# Fitting a nanobody to a bacterial polyketide cyclase/dehydrase

The site on this bacterial polyketide cyclase/dehydrase mixes two kinds of chemistry. Methionines, phenylalanines and branched aliphatic residues form an oily surface, and beside it runs a loop carrying an aspartate and an arginine. A binder has to cover the oily part closely while giving any polar group it buries a partner to replace the lost water.

The target sequence: MKSYESSATINATPAQVWAVLTDGANWPNWDSGVTKVEGGIEPGAKIRVTSAASPDRTFPVKVTAMTPHSGMTFSGGMPLGLFRGVRTYTLSSTSDSVTEFRMREEYTGLMLPLIWKSMPDLQPSFDQFASGLKKRVEGGA

The starting nanobody (VHH): DVQLQESGGGLVQAGGSLRLSCAASGSVDSFAILGWWRQAPGKEREFVARIVYAFGRNLADSVKGRFTISIDSAENTLALQMNRLKPEDTAVYYCFALLLKRYWGQGTQVTVSS

Folding the sequences together gives this model.
Amino acid sequence: MKSYESSATINATPAQVWAVLTDGANWPNWDSGVTKVEGGIEPGAKIRVTSAASPDRTFPVKVTAMTPHSGMTFSGGMPLGLFRGVRTYTLSSTSDSVTEFRMREEYTGLMLPLIWKSMPDLQPSFDQFASGLKKRVEGGA
Amino acid sequence: DVQLQESGGGLVQAGGSLRLSCAASGSVDSFAILGWWRQAPGKEREFVARIVYAFGRNLADSVKGRFTISIDSAENTLALQMNRLKPEDTAVYYCFALLLKRYWGQGTQVTVSS
Repeated sequence: MKSYESSATINATPAQVWAVLTDGANWPNWDSGVTKVEGGIEPGAKIRVTSAASPDRTFPVKVTAMTPHSGMTFSGGMPLGLFRGVRTYTLSSTSDSVTEFRMREEYTGLMLPLIWKSMPDLQPSFDQFASGLKKRVEGGA
Repeated sequence: DVQLQESGGGLVQAGGSLRLSCAASGSVDSFAILGWWRQAPGKEREFVARIVYAFGRNLADSVKGRFTISIDSAENTLALQMNRLKPEDTAVYYCFALLLKRYWGQGTQVTVSS
């Protein structure tokens, strides 16, 4: 199984983190590594995400699970089982005012060996999202 | 089946520029990998540049800073902008696409005169 993961300890409540995390339209306005989000992040929604790493391709994803203040799951990829990425965002409270944020993406599919071998290292962009979220939430925005 | 057709090759002086295009019979947005390989006389085919799904792009070290790979979804084409060309860049350039299998174009000749 191939995956990427990042995390951050955020000095805020899960509700405060959740509000920033689910406001997809404003992801480009903080250091998320995302330049555009088309559509609202809501259960069952199909949205389009454009990352700075691949600016000429808009990436469609589906919001497959969403539990307020706790987590959400995005699923995207290619049809017919060729390639799929499932990204899970989780929030867990360690105290009344501290939230542990985790973002993990797991990749599957028939073409995974070729895609994985050819893809650039995504760890910096995963780390950027986690640290950017922390800065945005803690900065009072 | 996917058909790939390159264009834009030709003769250019060292230091010059060329832009290659690759038209695909399927949507360029649907391929897992799109790229360019090249083959110089007497050498094996070598990697030049590729776009990997929505994750990013890789270029060979020998062309970094000089070549740019891009997709034009409106024209349904893959492009290779080649700047500051050197005689060592002389080769047949092949468009490449990966979906269910590997697809190759017929190739377009790029010749860089010293």

Residues are numbered sequentially along each chain, not by an antibody scheme. All structures and effects described here are computed predictions, and none has been measured in an experiment.

In the starting model, the binder's CDR1 backbone hydrogen bonds to target Arg57, while CDR2 and CDR3 lie against the hydrophobic surface. Every substitution is in the binder, and each variant is built from and compared with the reference, the best design up to that point.

## I33T/Y53T

With threonine at CDR1 position 33 and CDR2 position 53, the binder is predicted to bind much worse. Ile33 only grazes target Leu114 and Ser118, but Tyr53 lies against target Phe59, Gly77, Met78 and Phe83 and hydrogen bonds to the Gly77 backbone. The variant has no reliable binding pose. Both substitutions remove nonpolar surface, and either could be responsible.

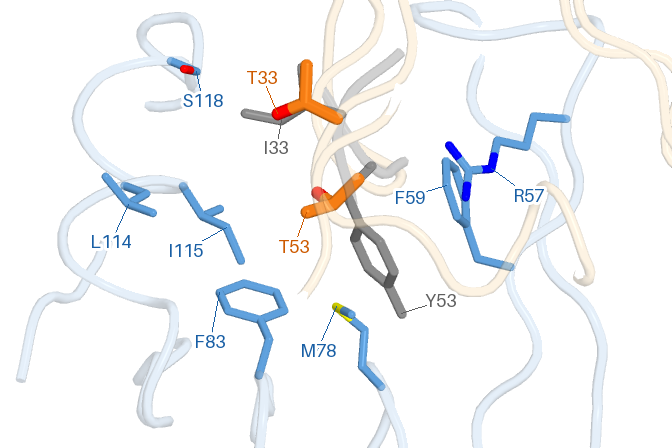
I33T/Y53T near target Arg57, Phe59, Met78, Phe83 and Leu114, with old side chains in gray, new ones in orange and target residues in blue. Throughout, dashed lines are the polar contacts of just the one model drawn; the text counts only contacts that most of the models share.

## L98F

Predicted affinity is far lower with L98F in CDR3. Leu98 rests against the target's helical Met111 and Leu114, whereas the phenylalanine variant cannot be placed with confidence. Both side chains are hydrophobic, so the likely difficulty is shape: a rigid ring may not fit where leucine does.

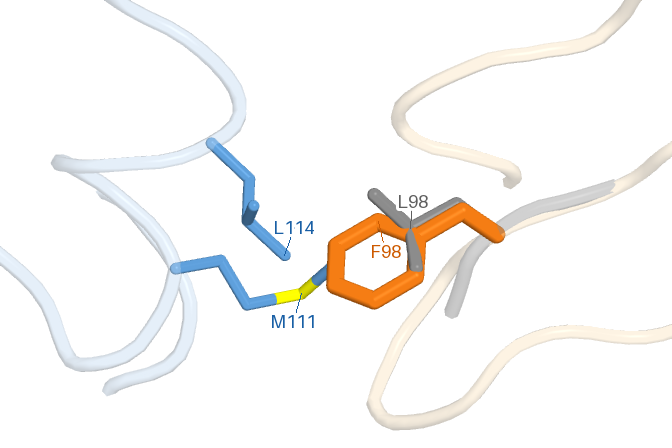
L98F beside target Met111 and Leu114, with the variant laid onto the earlier design's pose.

## F31V

The CDR1 substitution F31V is computed to be strongly unfavorable. Phe31 hydrogen bonds to target Arg57 through its backbone, which valine could also do, yet no convincing complex emerges. The contacts do not explain this, though the ring may help hold the loop in shape.

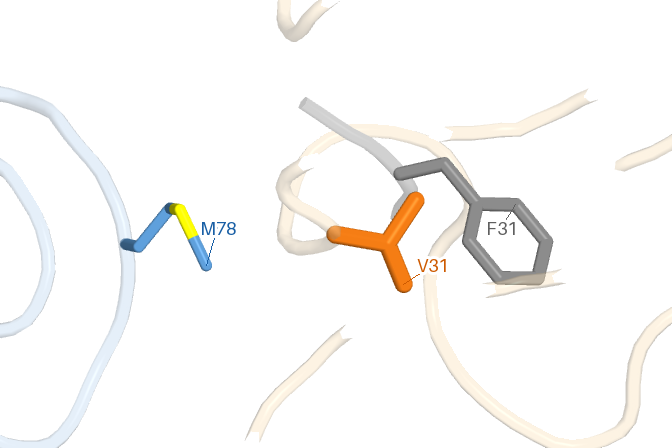
F31V shown with target Met78.

## S30D/L99V

Pairing S30D in CDR1 with L99V in CDR3 lowers predicted affinity. Both original residues are peripheral: Ser30 brushes target Arg57 and Met78, and Leu99 brushes target Met78, Leu82 and Met111. The variant's pose is uncertain, and such light contacts say little about whether the added charge or the shorter side chain is the cause.

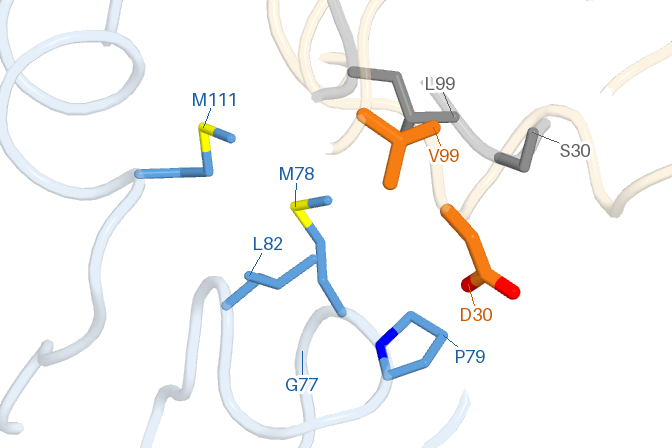
S30D/L99V near target Gly77, Met78, Pro79, Leu82 and Met111.

## A54S

The A54S variant, changed in CDR2, is predicted to bind better. Serine keeps the contact that alanine makes with target Phe59, and binder Val52 now reaches target Pro120. No new hydrogen bond to the target appears, so the benefit may come from a small adjustment in how the loop sits. This variant becomes the reference.

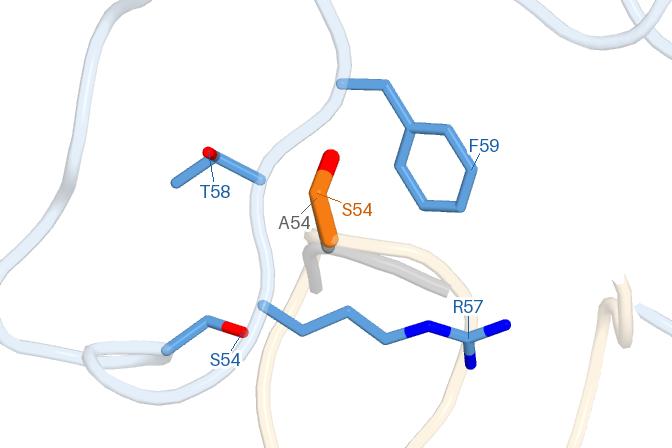
A54S beside target Ser54, Arg57, Thr58 and Phe59.

## S30D/N58D

Aspartates at CDR1 position 30 and CDR2 position 58 are computed to be highly unfavorable. Binder Asn58 touches target Pro120 and hydrogen bonds to the backbone of target Ser118, while Asp58 finds no stable partner. The pose shifts, bringing Asp30 against target Pro79 and letting binder Asp29 form salt bridges with target Arg48 and Arg57.

Meanwhile, binder Phe31 loses its backbone hydrogen bond to target Arg57, and binder Ala32 and Arg50 lose contact with target Ile115 and Ser118, respectively. The new salt bridges apparently do not repay the disturbed fit.

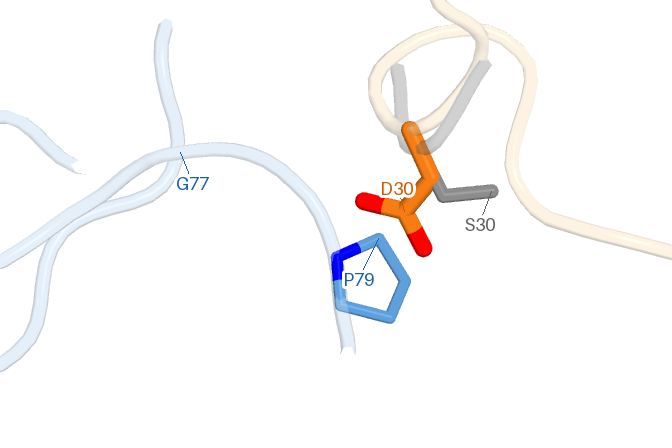
S30D near target Gly77 and Pro79, with the old binder laid onto the new pose.

## L34Q/N58R

Combining L34Q in CDR1 with N58R in CDR2 gives much lower predicted affinity. Leu34 has only a glancing contact with target Arg57, and Asn58 is the residue that meets target Ser118 and Pro120. No dependable pose is found. Glutamine may disturb the binder's own packing, or arginine may be too long for its place, but the effects cannot be separated.

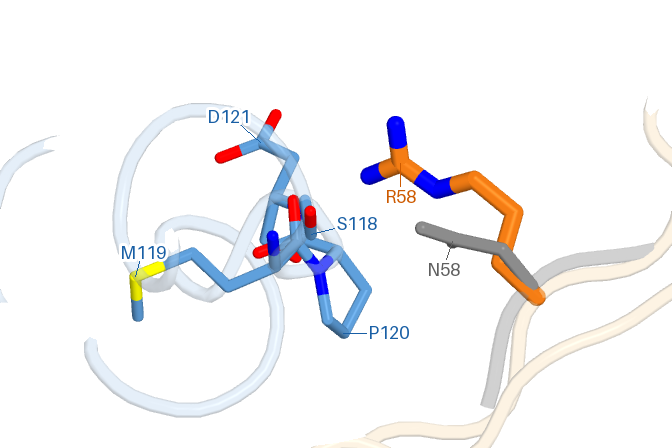
N58R near target Ser118, Met119, Pro120 and Asp121, with the variant laid onto the earlier design's pose.

## A32P

Predicted affinity is higher with A32P in CDR1. Proline retains alanine's contacts with target Met78, Met111 and Ile115, and its backbone gains a hydrogen bond to target Arg57. Its compact nonpolar ring suits these neighbors and may hold the loop so that the carbonyl faces the arginine. The reference now carries A32P/A54S.

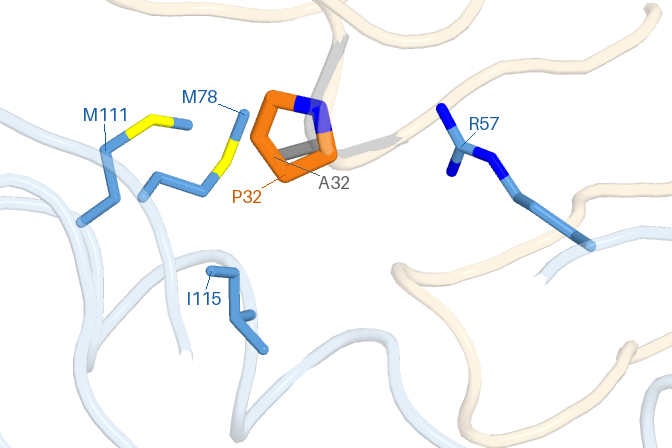
A32P among target Arg57, Met78, Met111 and Ile115.

## I33S

This CDR1 substitution is predicted to make binding much worse. In the current reference, Ile33 leans on target Ile115, whereas serine keeps no consistent contact with the target. A small hydroxyl-bearing side chain probably leaves this stretch of helix poorly covered, which may also have contributed to the I33T/Y53T result.

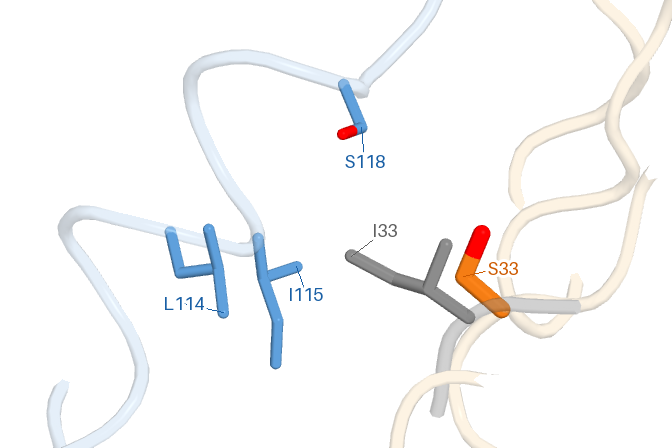
I33S near target Leu114, Ile115 and Ser118.

## L34E

Glutamate at CDR1 position 34 is computed to be very unfavorable. Where Leu34 merely skims target Arg57, Glu34 forms a salt bridge with it. However, the backbone hydrogen bonds from binder Phe31, Pro32 and Tyr53 to that arginine all disappear. The carboxylate seems to compete for a residue that is already well served by the binder's backbone.

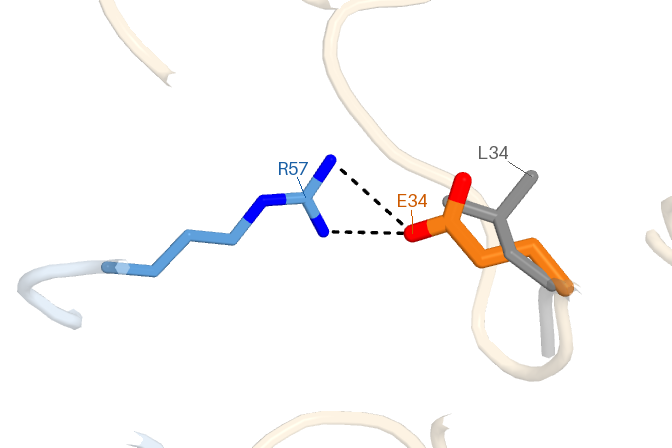
L34E beside target Arg57.

## S30D/F55W

The variant with S30D in CDR1 and F55W in CDR2 is predicted to bind far worse. Ser30 hardly meets target Met78, but Phe55 nestles among target Phe83, Tyr107, Ile115, Met119, Pro120 and Leu122. The modelling settles on no clear pose. Tryptophan may overfill this pocket, although Asp30 could also be responsible, since every variant containing it has lower predicted affinity.

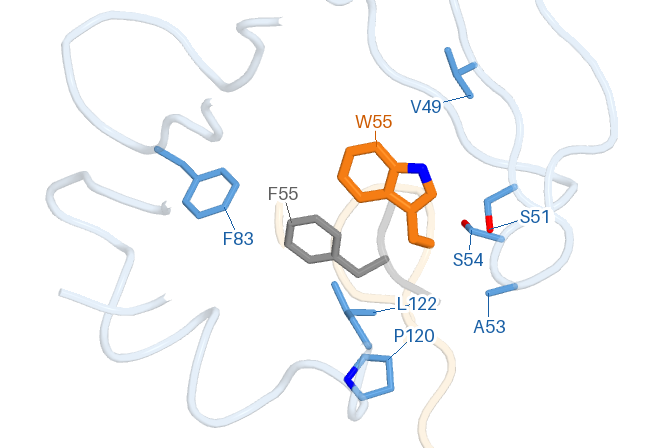
F55W near target Ser51, Ala53, Phe83, Pro120 and Leu122, with the variant laid onto the earlier design's pose.

## Y53N

Predicted affinity falls steeply with Y53N in CDR2. Asparagine preserves the backbone hydrogen bond to target Arg57 but gives up tyrosine's contacts with target Phe59, Gly77, Met78 and Phe83, including the hydrogen bond to Gly77. Binder Pro32 also loses its bond to target Arg57. A short amide is probably a poor filler for such a nonpolar space.

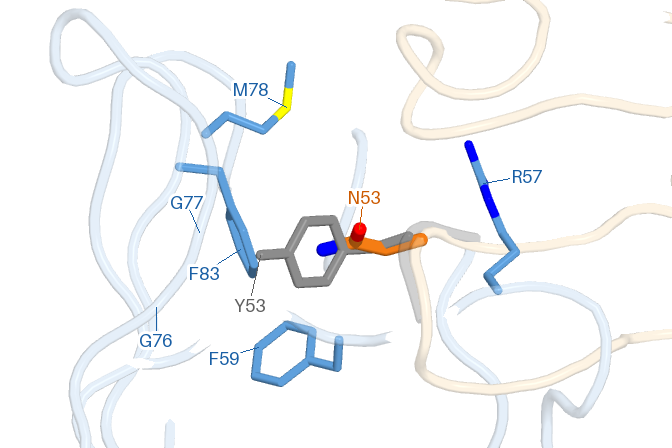
Y53N near target Arg57, Phe59, Gly77, Met78 and Phe83.

## Y53L/L98E

Together, Y53L in CDR2 and L98E in CDR3 are computed to be favorable. Leu53 drops tyrosine's hydrogen bonds to target Arg57 and Gly77, but keeps contact with target Phe59, Met78 and Phe83 and adds Ile115. Glu98 still touches target Leu114, though no longer Met111. Elsewhere, binder Ile33 settles against target Leu114, and binder Asn58 loses its hydrogen bond to target Ser118.

Neither substitution is tested alone, so neither can take the credit. Still, set beside threonine and asparagine, leucine suggests that nonpolar bulk matters more at position 53 than hydrogen bonding does. Both substitutions join A32P/A54S in the reference.

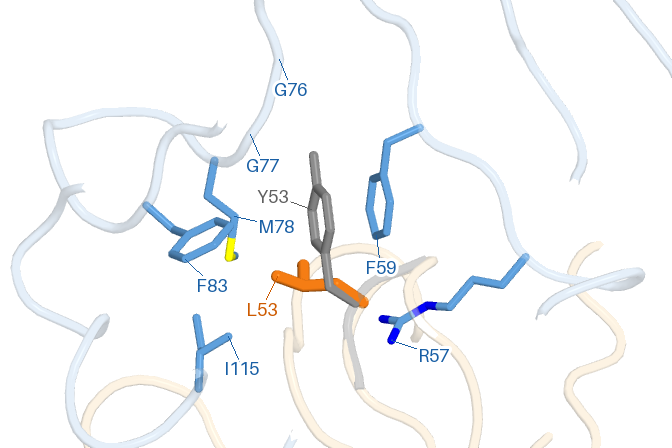
Y53L among target Arg57, Phe59, Gly77, Met78, Phe83 and Ile115.

## R57K

Predicted affinity is essentially unchanged by R57K in CDR2. The binder's own Arg57 touches target Pro55 and forms a salt bridge with target Asp56. Lysine loses the proline contact but keeps the salt bridge, suggesting that either positive side chain can serve. The reference retains arginine.

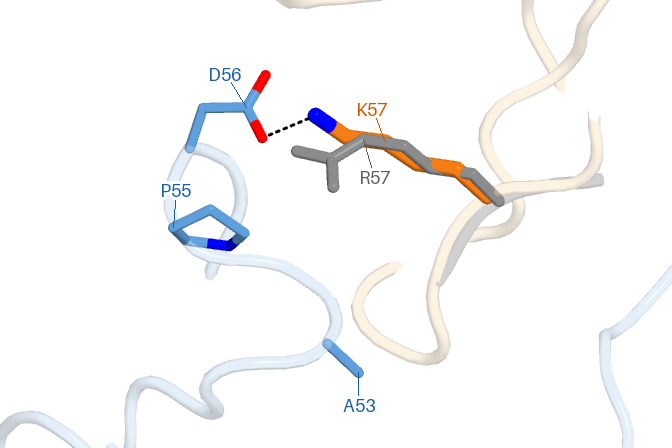
Binder R57K near target Ala53, Pro55 and Asp56.

## V52H/L99W

With V52H in CDR2 and L99W in CDR3, the binder is predicted to bind much worse. Val52 sits against target Ser118 and Met119, while Leu99 lies at the fringe of target Met78, Leu82 and Met111. The variant yields no trustworthy complex. Both replacements bring in larger, rigid rings, so crowding at either position is plausible.

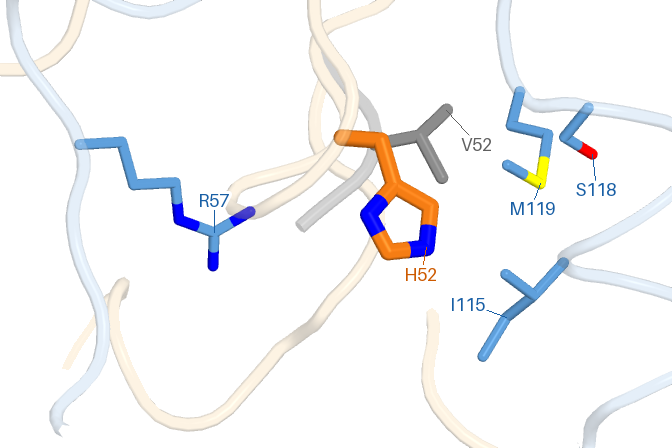
V52H near target Arg57, Ile115, Ser118 and Met119, with the variant laid onto the earlier design's pose.

## P32R

The CDR1 substitution P32R is computed to be strongly unfavorable. Pro32 fits against target Met78, Met111 and Ile115 while its backbone bonds to target Arg57, and with arginine there is no well-defined pose. A long cation probably suits neither the oily surroundings, which accommodate alanine and proline, nor the nearby positive charge.

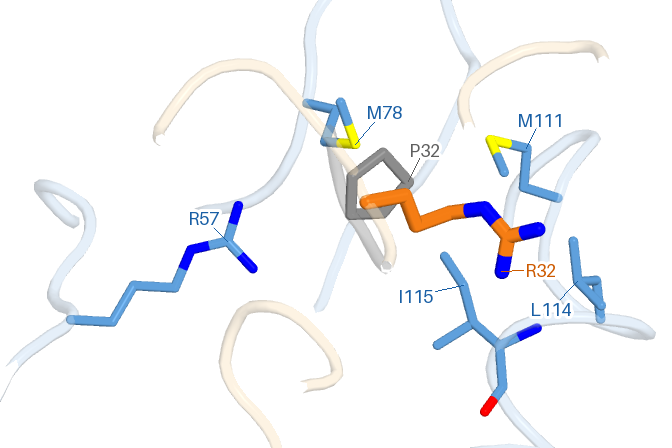
P32R among target Arg57, Met78, Met111, Leu114 and Ile115, with the variant laid onto the earlier design's pose.

## F55G

Predicted affinity is far lower with F55G in CDR2. Phe55 contacts target Phe83, Tyr107, Met119, Pro120 and Leu122, and without its side chain the binder cannot be positioned reliably. Glycine would leave the pocket empty and loosen the loop, which points to the phenyl ring as an anchor.

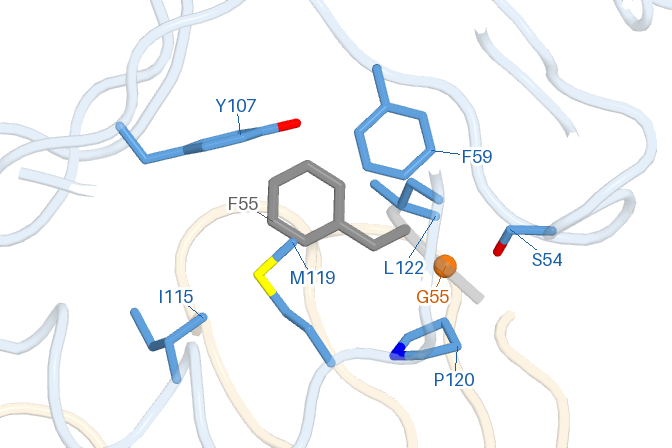
F55G near target Phe59, Tyr107, Ile115, Met119, Pro120 and Leu122.

## D29I/R50T

The combination of D29I in CDR1 and R50T in CDR2 is predicted to bind worse. Asp29 is only marginally in touch with target Arg57 and Phe59. Ile29 gains a backbone hydrogen bond to that arginine, but binder Val28 loses its own. Binder Arg50 lies against target Ser118 and hydrogen bonds to its backbone, whereas Thr50 scarcely reaches it.

Binder Ile33 gains contact with target Ile115 and Ser118, and binder Leu100 with target Met111, while binder Pro32 parts from Ile115. Losing the reach of Arg50 may outweigh these gains, though D29I could also contribute.

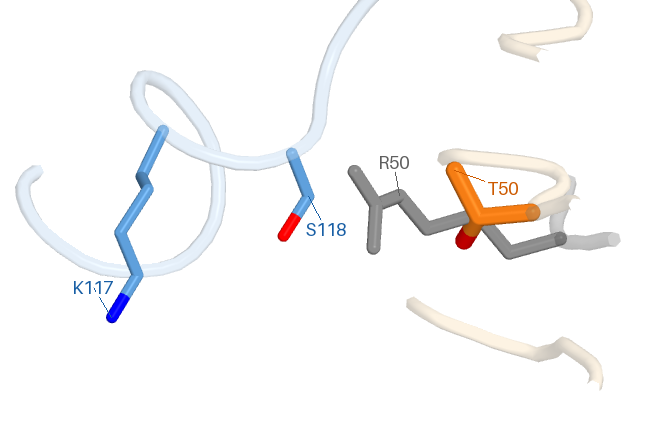
R50T beside target Lys117 and Ser118.

## The resulting design

The best design overall is A32P/Y53L/A54S/L98E. It is predicted to bind far better than the starting nanobody, and its interface is modelled with confidence.

Its sequence: DVQLQESGGGLVQAGGSLRLSCAASGSVDSFPILGWWRQAPGKEREFVARIVLSFGRNLADSVKGRFTISIDSAENTLALQMNRLKPEDTAVYYCFAELLKRYWGQGTQVTVSS

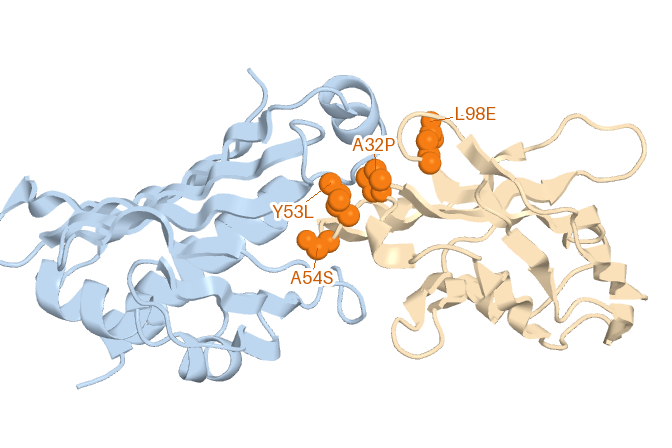
The whole final complex, with the target in pale blue, the binder in pale orange and side chains that differ from the start as orange spheres.

## What this target wants from a binder

The predictions favor well-fitted nonpolar side chains over the hydrophobic surface. Binder Phe55 fills the pocket around target Phe83, Tyr107 and Leu122, and position 53 needs a sizeable nonpolar residue against target Phe59, Met78 and Phe83, with leucine in the best design. Compact proline is preferred at position 32, and isoleucine at 33. Serine is favored over alanine at 54, and Phe31 is worth keeping even though the role of its ring is unclear.

On the polar side, the models favor meeting target Arg57 with the backbone of binder Val28, Phe31 and Pro32, and target Asp56 with arginine or lysine at binder position 57. The best design also keeps Arg50 and Val52 against target Ser118. Its Glu98, beside target Leu114, is supported only in combination with Leu53.

The predictions argue against small polar residues at binder positions 33 and 53, glycine at 55, arginine at 32 and phenylalanine at 98. Larger rings at 52, 55 and 99, aspartate at 30 and charges at 58 are suspect, but appear only in paired substitutions. Extra salt bridges deserve caution too: those formed with target Arg57 by Glu34 or by a shifted Asp29 come with lost backbone hydrogen bonds and much lower predicted affinity.